# Mutating a nanobody against a bacterial glyoxalase-family protein

The nanobody covers a patch of strands and loops on a putative bacterial glyoxalase/bleomycin resistance protein/dioxygenase. The surface is rich in aromatic and aliphatic side chains, interspersed with glutamates and exposed backbone groups.

Target sequence: MTLQDVSHGMINWSELMTTDPARARAFYGELLGWTFEDYPSCGCQYAIVKVGERVIGGIMDMPPEALELGAPPNWGCYITVDDVDVTVDKAKALGAQAIIEPRNIPEVGRFAVIRDPQGAVISFISYGMVR

Starting nanobody: QVQLVESGGGLVQAGGSLRLSCGASGTILIIVSMGWYRQASGKQRELVASIDIRGETEYADSVKGRFTISRDNAKNTVYLQMNSLKPEDTAVYYCKANGAVGIHAGPYWGQGTQVTVSS

Here is the predicted structure of the unmutated complex.
């Protein structure tokens, strides 16, 4: 088994948020030969995406919050950082806007979402038990 | 999918020691924390000790000072050093790992290993 690199600044996960995960799986399965494995981790539908034996990311439904903001279906990623709060403060000083301020996610770690100065959206995460 | 394999259980006299180990194998994901729970006959499963990816630990009051949890980050393996064992430590010990993909938690459990402490 190979541990995923969680060093500060590394992209650790790719994820599609979509309005129809079943149709997305059919599309990418046909287009790219991707295969899928259900991940029963939450009260939601989540598919692990595989190329052969390699896990490369996930597919899930758009969260209601994203739909309310008018976000389109999109591929995004998570960047691991040492300290989400410090990173978001620095991002703001560099011209970014917080979309989701730093918050704890039980059993996972601390998470935030920003819009960079050119309008691109990216997520930051620091893994570890939070209290 | 992650599989957890426990080892190191067995029969030991009171006052003795055992070292449990648990290795995670399988798919690539972040193992946020690993730890040990135990279940004595007729009782509910309870936390014994846990350690997270940053080295933060938690212990049940009943084992503090006697048990030590440690983690080998390179091998995704957790160890529980159990010293000064008492008959009330008799239980099935289960390894637990809290995995994550992105922000989505996924707990995994081992099959358990019996620890029996004779008086």
């Amino acid at each position: 088994m190979t541990l995923q690199d969680v060093s500060h600044g590394m992209i650790n996960w790719s994820e599609l948020m979509t309005t129809d995960p079943a149709r997305a799986r059919a599309f990418y399965g046909e287009l790219l030969g991707w295969t899928f494995e259900d991940y029963p981790s939450c009260g939601c539908q989540y598919a692990i995406v595989k190329v052969g034996e390699r896990v490369i990311g996930g597919i899930m439904d758009m969260p209601p919050e994203a739909l309310e903001l008018g976000a389109p279906p999109n591929w995004g990623c998570y960047i691991t950082v040492d300290d989400v709060d410090v990173t978001v403060d620095k991002a703001k000083a560099l011209g970014a806007q917080a979309i989701i301020e730093p918050r704890n996610i039980p059993e996972v770690g601390r998470f935030a979402v920003i819009r960079d100065p050119q309008g691109a959206v990216i997520s930051f995460i620091s893994y570890g038990m939070v209290r | 999918q992650v599989q957890l394999v426990e080892s190191g259980g067995g029969l030991v006299q009171a006052g003795g020691s055992l070292r449990l180990s648990c290795g995670a194998s399988g798919t690539i994901l972040i193992i946020v924390s690993m730890g040990w729970y135990r279940q004595a006959s007729g009782k509910q499963r309870e936390l014994v000790a846990s350690i997270d990816i940053r080295g933060e630990t938690e212990y049940a009051d009943s084992v503090k000072g006697r048990f030590t949890i440690s983690r080998d980050n390179a091998k995704n393996t957790v160890y529980l050093q159990m010293n000064s064992l008492k008959p009330e430590d008799t239980a099935v010990y289960y390894c637990k790992a809290n995995g994550a993909v992105g922000i989505h938690a996924g707990p995994y459990w081992g099959q358990g290993t019996q620890v029996t402490v004779s008086s």

All structures and binding effects here are computed predictions, not experimental measurements. Numbering runs sequentially along each chain, without an antibody scheme. Mutations are always in the nanobody, and target residues are identified as such.

## I53→Y

I53, in CDR2, rests against target Y127. The mutant ranks lower than the starting design. Tyrosine keeps that contact and also reaches target V6, so the contacts do not explain the drop.

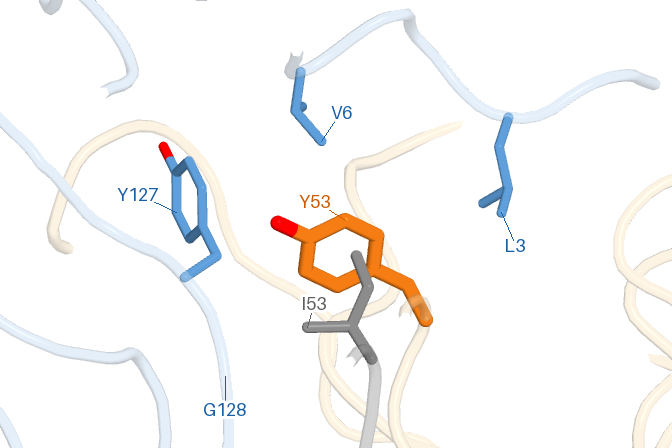
I53→Y near target V6 and Y127, with the old side chain gray, the new one orange and target residues blue. In every panel, a dashed line is a polar contact in that particular model; the text follows the consensus of the predictions, so the two can differ.

## V101→I + G102→R

In CDR3, V101 nestles among target W13, Y39, Y46 and I48, while G102 makes a backbone hydrogen bond to target Y127. This pair ranks far lower. No reliable binding arrangement emerges, perhaps because the added bulk crowds the loop tip.

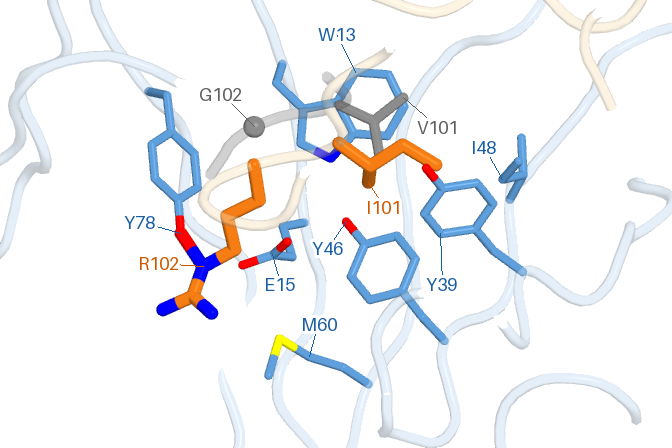
V101→I + G102→R near target W13, Y39, Y46 and Y78.

## I53→W + G99→Y + G102→W

I53 and G102 both contact target Y127, and G99 in CDR3 grazes target Y39. The result ranks far lower. The complex cannot be modelled with confidence; three large rings may be too much to accommodate.

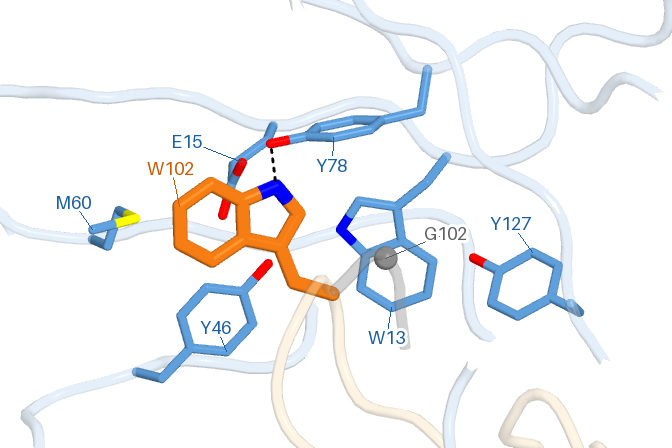
G102→W near target W13, Y46, Y78 and Y127.

## S33→I

S33, in CDR1, lies against target M129. Isoleucine ranks higher, giving the best design so far. It keeps M129 and adds packing on target E107, probably covering their nonpolar carbons better than serine can. Nanobody Q1 and T27 also gain hydrogen bonds to target E37.

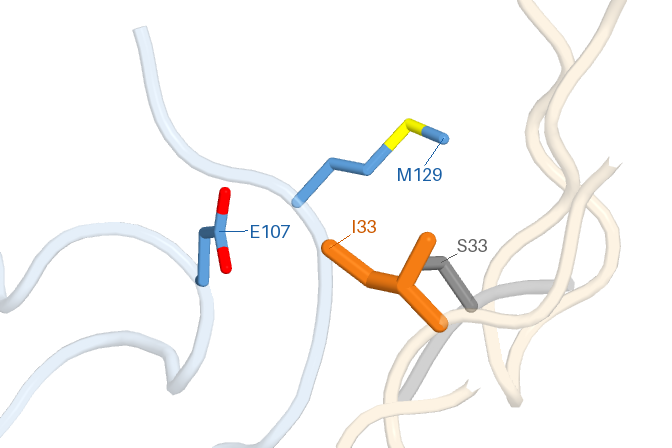
S33→I beside target E107 and M129.

## I33→W + P107→T

I33 touches target E107 and M129, while P107 in CDR3 just brushes target S41. The mutant ranks lower than the best design so far. Tryptophan retains only M129, and threonine makes little contact. The ring may fit poorly, though either mutation could be responsible.

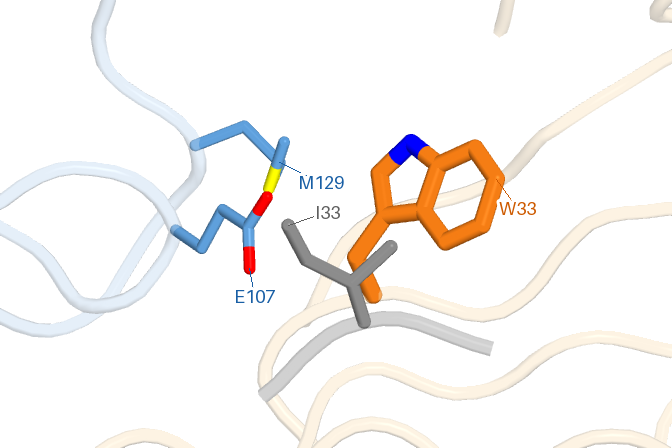
I33→W beside target E107 and M129.

## R54→F

R54, in CDR2, hydrogen-bonds to target S126 and the backbones of target D82 and Y127. Phenylalanine ranks far lower. There is no dependable pose, plausibly because its side chain cannot donate hydrogen bonds.

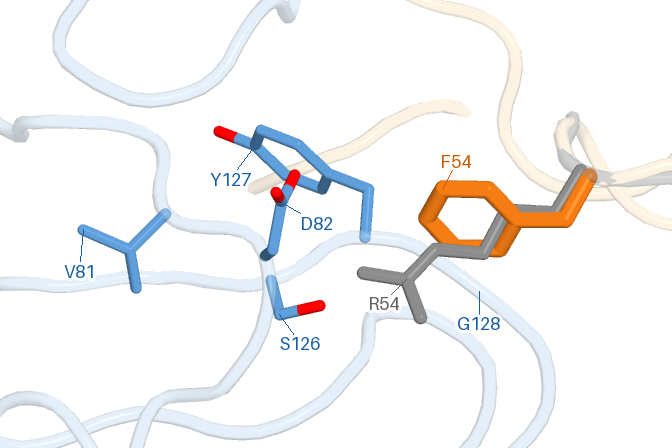
R54→F laid onto the earlier design's pose, near target D82, S126 and Y127.

## T27→K + I103→K

T27 in CDR1 packs against and hydrogen-bonds to target E37; I103 in CDR3 sits among target Y78, I105 and F111. The double mutant ranks far lower. Its placement is uncertain, and putting a charge into I103's hydrophobic site is the likelier cause.

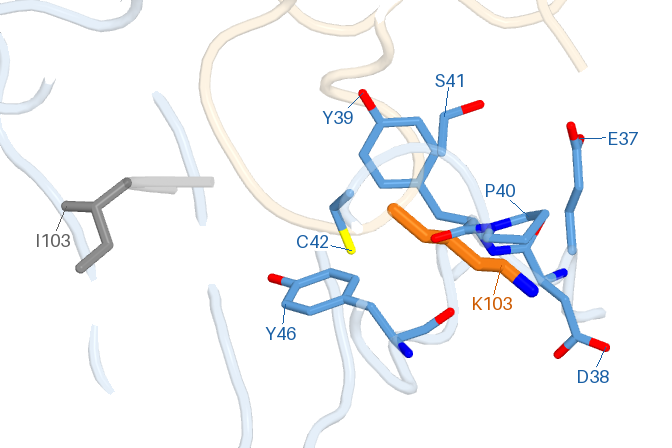
I103→K laid onto the earlier design's pose, with target E37 through C42 and Y46 drawn.

## I53→E

I53 provides nonpolar contact with target Y127. With glutamate, the design ranks far lower. No convincing complex forms. Together with the aromatic substitutions, this suggests a preference for a moderately sized aliphatic residue.

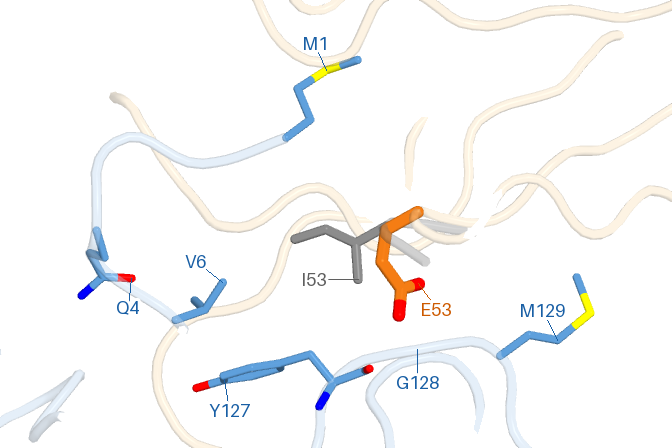
I53→E near target V6, Y127 and M129.

## R54→K + G102→R

R54 bonds to target D82, S126 and Y127, and G102 to target Y127. This mutant ranks far lower. Lysine keeps only S126. Arginine gains a salt bridge to target E15 and a hydrogen bond to target Y78, but loses the Y127 bond. The new interactions apparently cannot repay the losses.

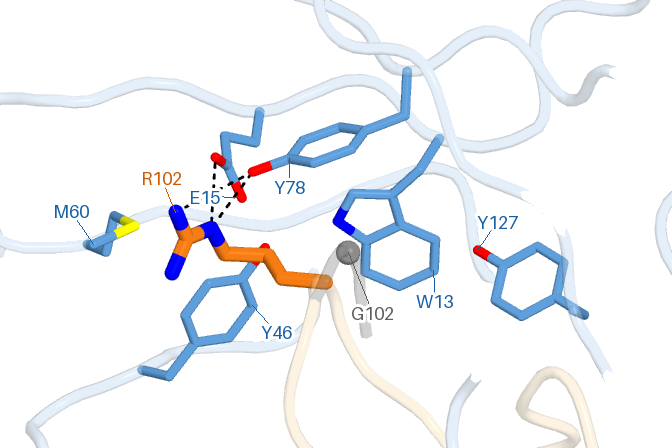
G102→R near target E15, Y46, M60 and Y78.

## N98→S + A105→P

In CDR3, N98 hydrogen-bonds to the backbone of target E107, while A105 skims target Y39, C42, E107 and V108. The pair ranks higher and is carried forward. Serine also bonds to E107. Proline packs against C42 and V108 and makes a backbone hydrogen bond to target S41. It may steady the loop, but neither mutation is tested alone.

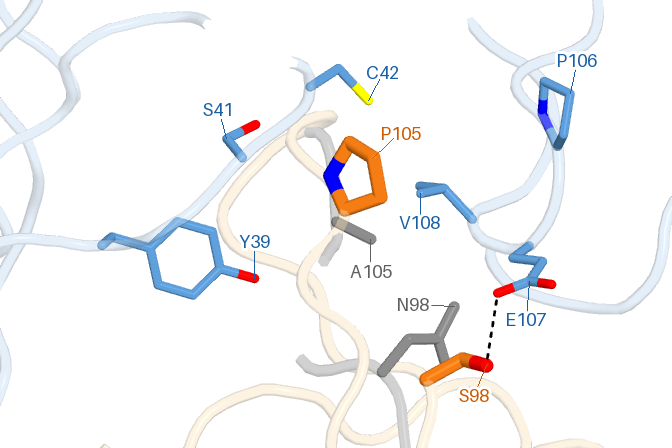
N98→S + A105→P near target S41, C42, E107 and V108.

## E56→D

E56, in CDR2, has only a glancing contact with target M129. The mutant ranks far lower. Aspartate is equally peripheral, although nanobody L29 and I30 lose some contacts. The local chemistry does not explain so large a fall.

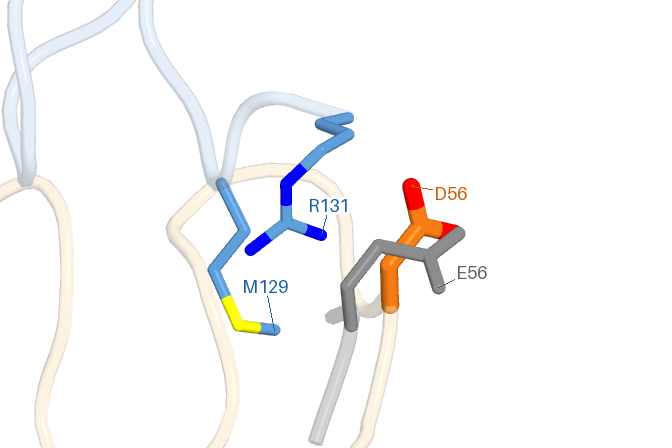
E56→D near target M129 and R131.

## I31→L + V101→P + P105→V

I31 in CDR1 makes a backbone hydrogen bond to target Q4. V101 touches target W13, Y39 and Y46, and P105 meets target S41, C42 and V108. Together the mutations rank lower. L31 has no stable contact, P101 keeps only W13, and V105 hardly engages. The cost is probably spread over these losses.

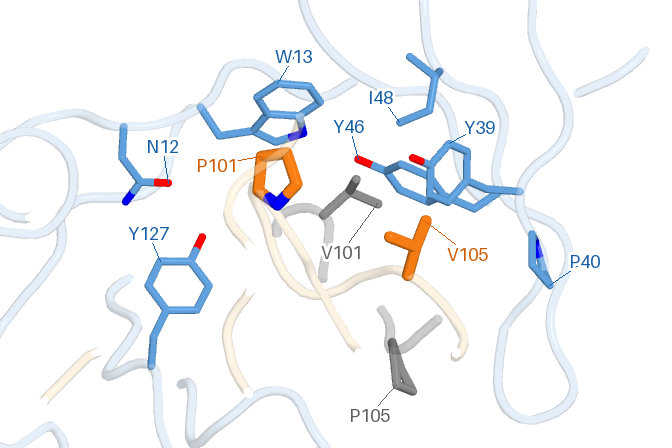
V101→P + P105→V near target W13, Y39 and Y46.

## R54→K + G102→A + P105→F

R54 bonds to target S126 and Y127, G102 to target Y127, and P105 to target S41. The combination ranks far lower. Lysine preserves both partners, but alanine trades its bond for packing on target Y78, and phenylalanine moves to target Y39. Lost CDR3 backbone bonds are a plausible cause.

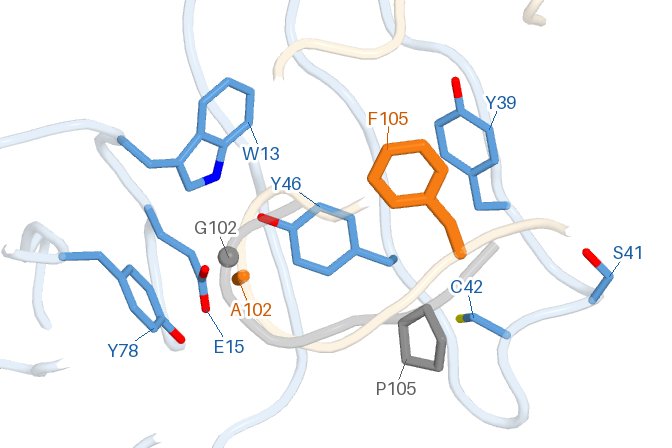
G102→A + P105→F near target Y39, S41 and Y78.

## P105→N

P105 contacts target S41, C42 and V108. Asparagine ranks about level, and proline stays. The new side chain keeps V108 and hydrogen-bonds to target E107, which may offset the lost contacts.

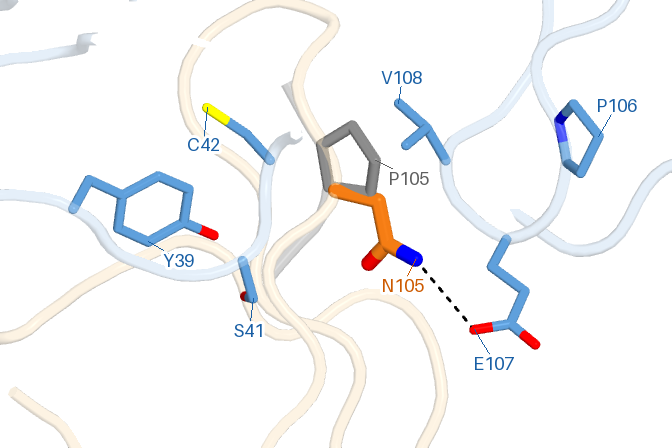
P105→N near target S41, C42, E107 and V108.

## G99→Q + G106→A + P107→L

In CDR3, G99 grazes target Y39, G106 bonds to it through the backbone, and P107 has no lasting target contact. This trio ranks higher and becomes the best design so far. Q99 and A106 both make backbone hydrogen bonds to Y39, A106 also packs against it, and L107 reaches target E107. Replacing two glycines may also stiffen the loop, but individual contributions are unresolved.

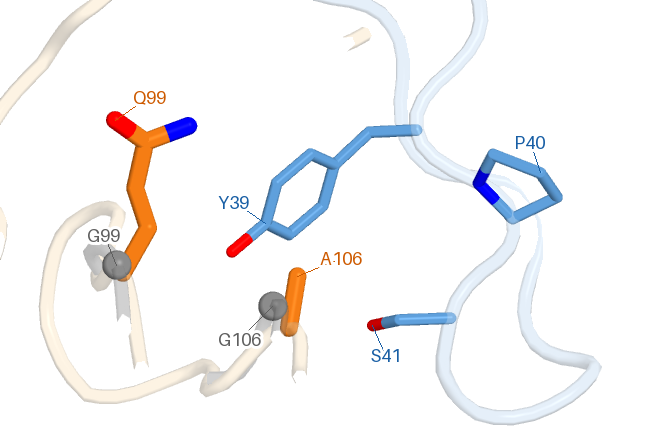
G99→Q + G106→A near target Y39, P40 and S41.

## S98→L

S98 packs against target E107 and hydrogen-bonds to its backbone. Leucine ranks lower. It keeps the packing without the bond, while nanobody A100 and L107 lose contacts. A small polar side chain seems better suited here.

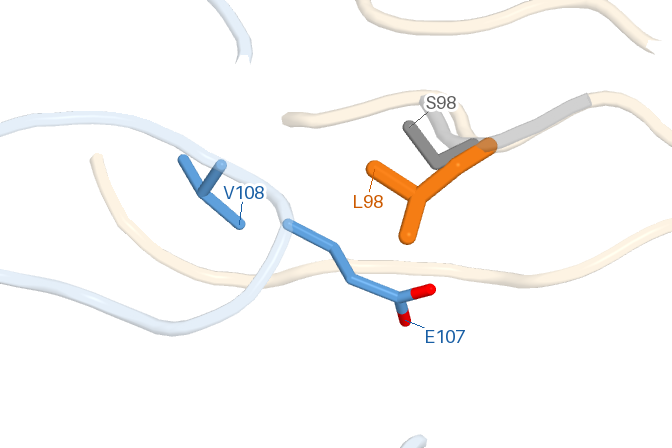
S98→L beside target E107 and V108.

## G102→N

G102 holds its backbone hydrogen bond to target Y127. The single mutant ranks lower. Asparagine bonds to target E15 and Y78 instead, and nanobody H104 and A106 lose their backbone bonds to target Y39. As in the other position 102 mutants, a side chain probably disturbs how the loop sits.

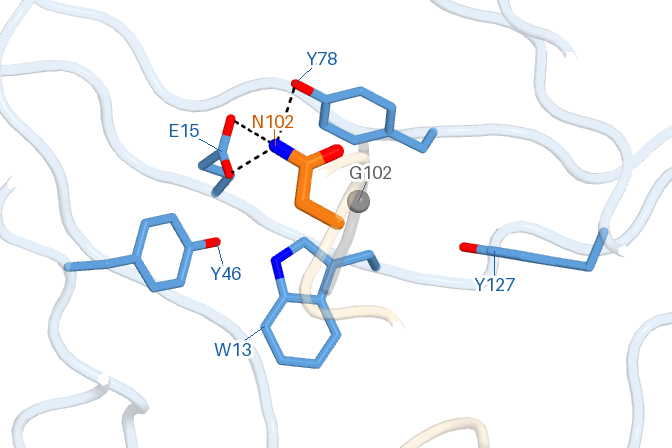
G102→N near target W13, E15, Y78 and Y127.

## D52→L + K96→N + H104→N

D52 in CDR2 packs on target G128 and M129 and bonds to the M129 backbone. In CDR3, K96 forms a salt bridge with target E107, and H104 contacts target Y39, Y46 and M60. The mutant ranks far lower. L52 keeps only G128, N96 disengages, and N104 touches only target C44. Losing several anchors at once likely accounts for the result.

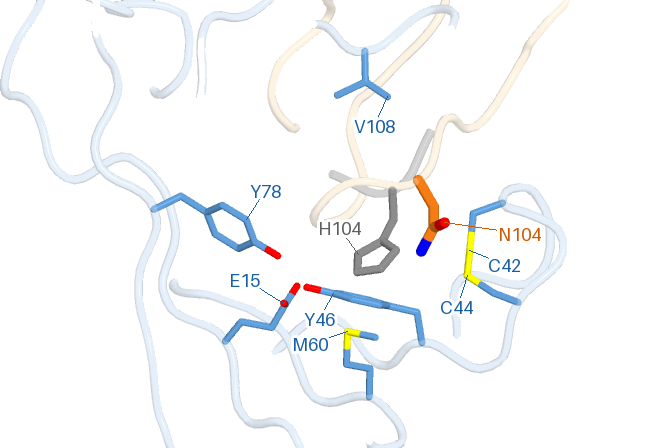
H104→N near target C44, Y46 and M60.

## What this target wants from a binder

The best design overall carries S33→I + N98→S + G99→Q + A105→P + G106→A + P107→L. It ranks far higher than the start, with a confidently predicted interface.

Final nanobody: QVQLVESGGGLVQAGGSLRLSCGASGTILIIVIMGWYRQASGKQRELVASIDIRGETEYADSVKGRFTISRDNAKNTVYLQMNSLKPEDTAVYYCKASQAVGIHPALYWGQGTQVTVSS

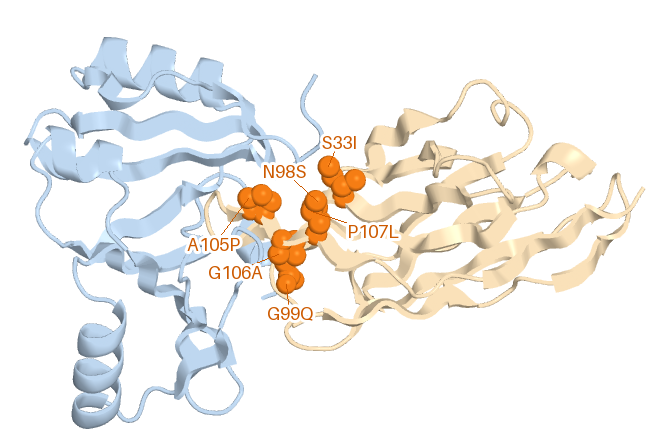
The final complex, with the target pale blue, the nanobody pale orange and side chains that differ from the start as orange spheres.

The predictions favor keeping the CDR3 tip intact: valine at 101 against target W13, Y39 and Y46, glycine at 102 bonding to target Y127, and hydrophobic I103 against target Y78, I105 and F111. Around that tip, nanobody Q99, H104 and A106 make backbone hydrogen bonds to target Y39. Position 105 accepts proline or asparagine.

Target E107 is best met by small, polar S98, positively charged K96, and aliphatic I33 and L107. Along target S126 to M129, the predictions favor isoleucine at nanobody position 53 and hydrogen-bonding side chains at 52 and 54. Support for D52, K96, V101, I103 and H104 comes from contacts and combined mutations only.

The changes to avoid, on these predictions, are a side chain at 102, a charge at 103, aromatic or acidic residues at 53, phenylalanine at 54, leucine at 98, and the unexplained but costly E56→D. Extra contacts tend not to help when they displace existing backbone hydrogen bonds.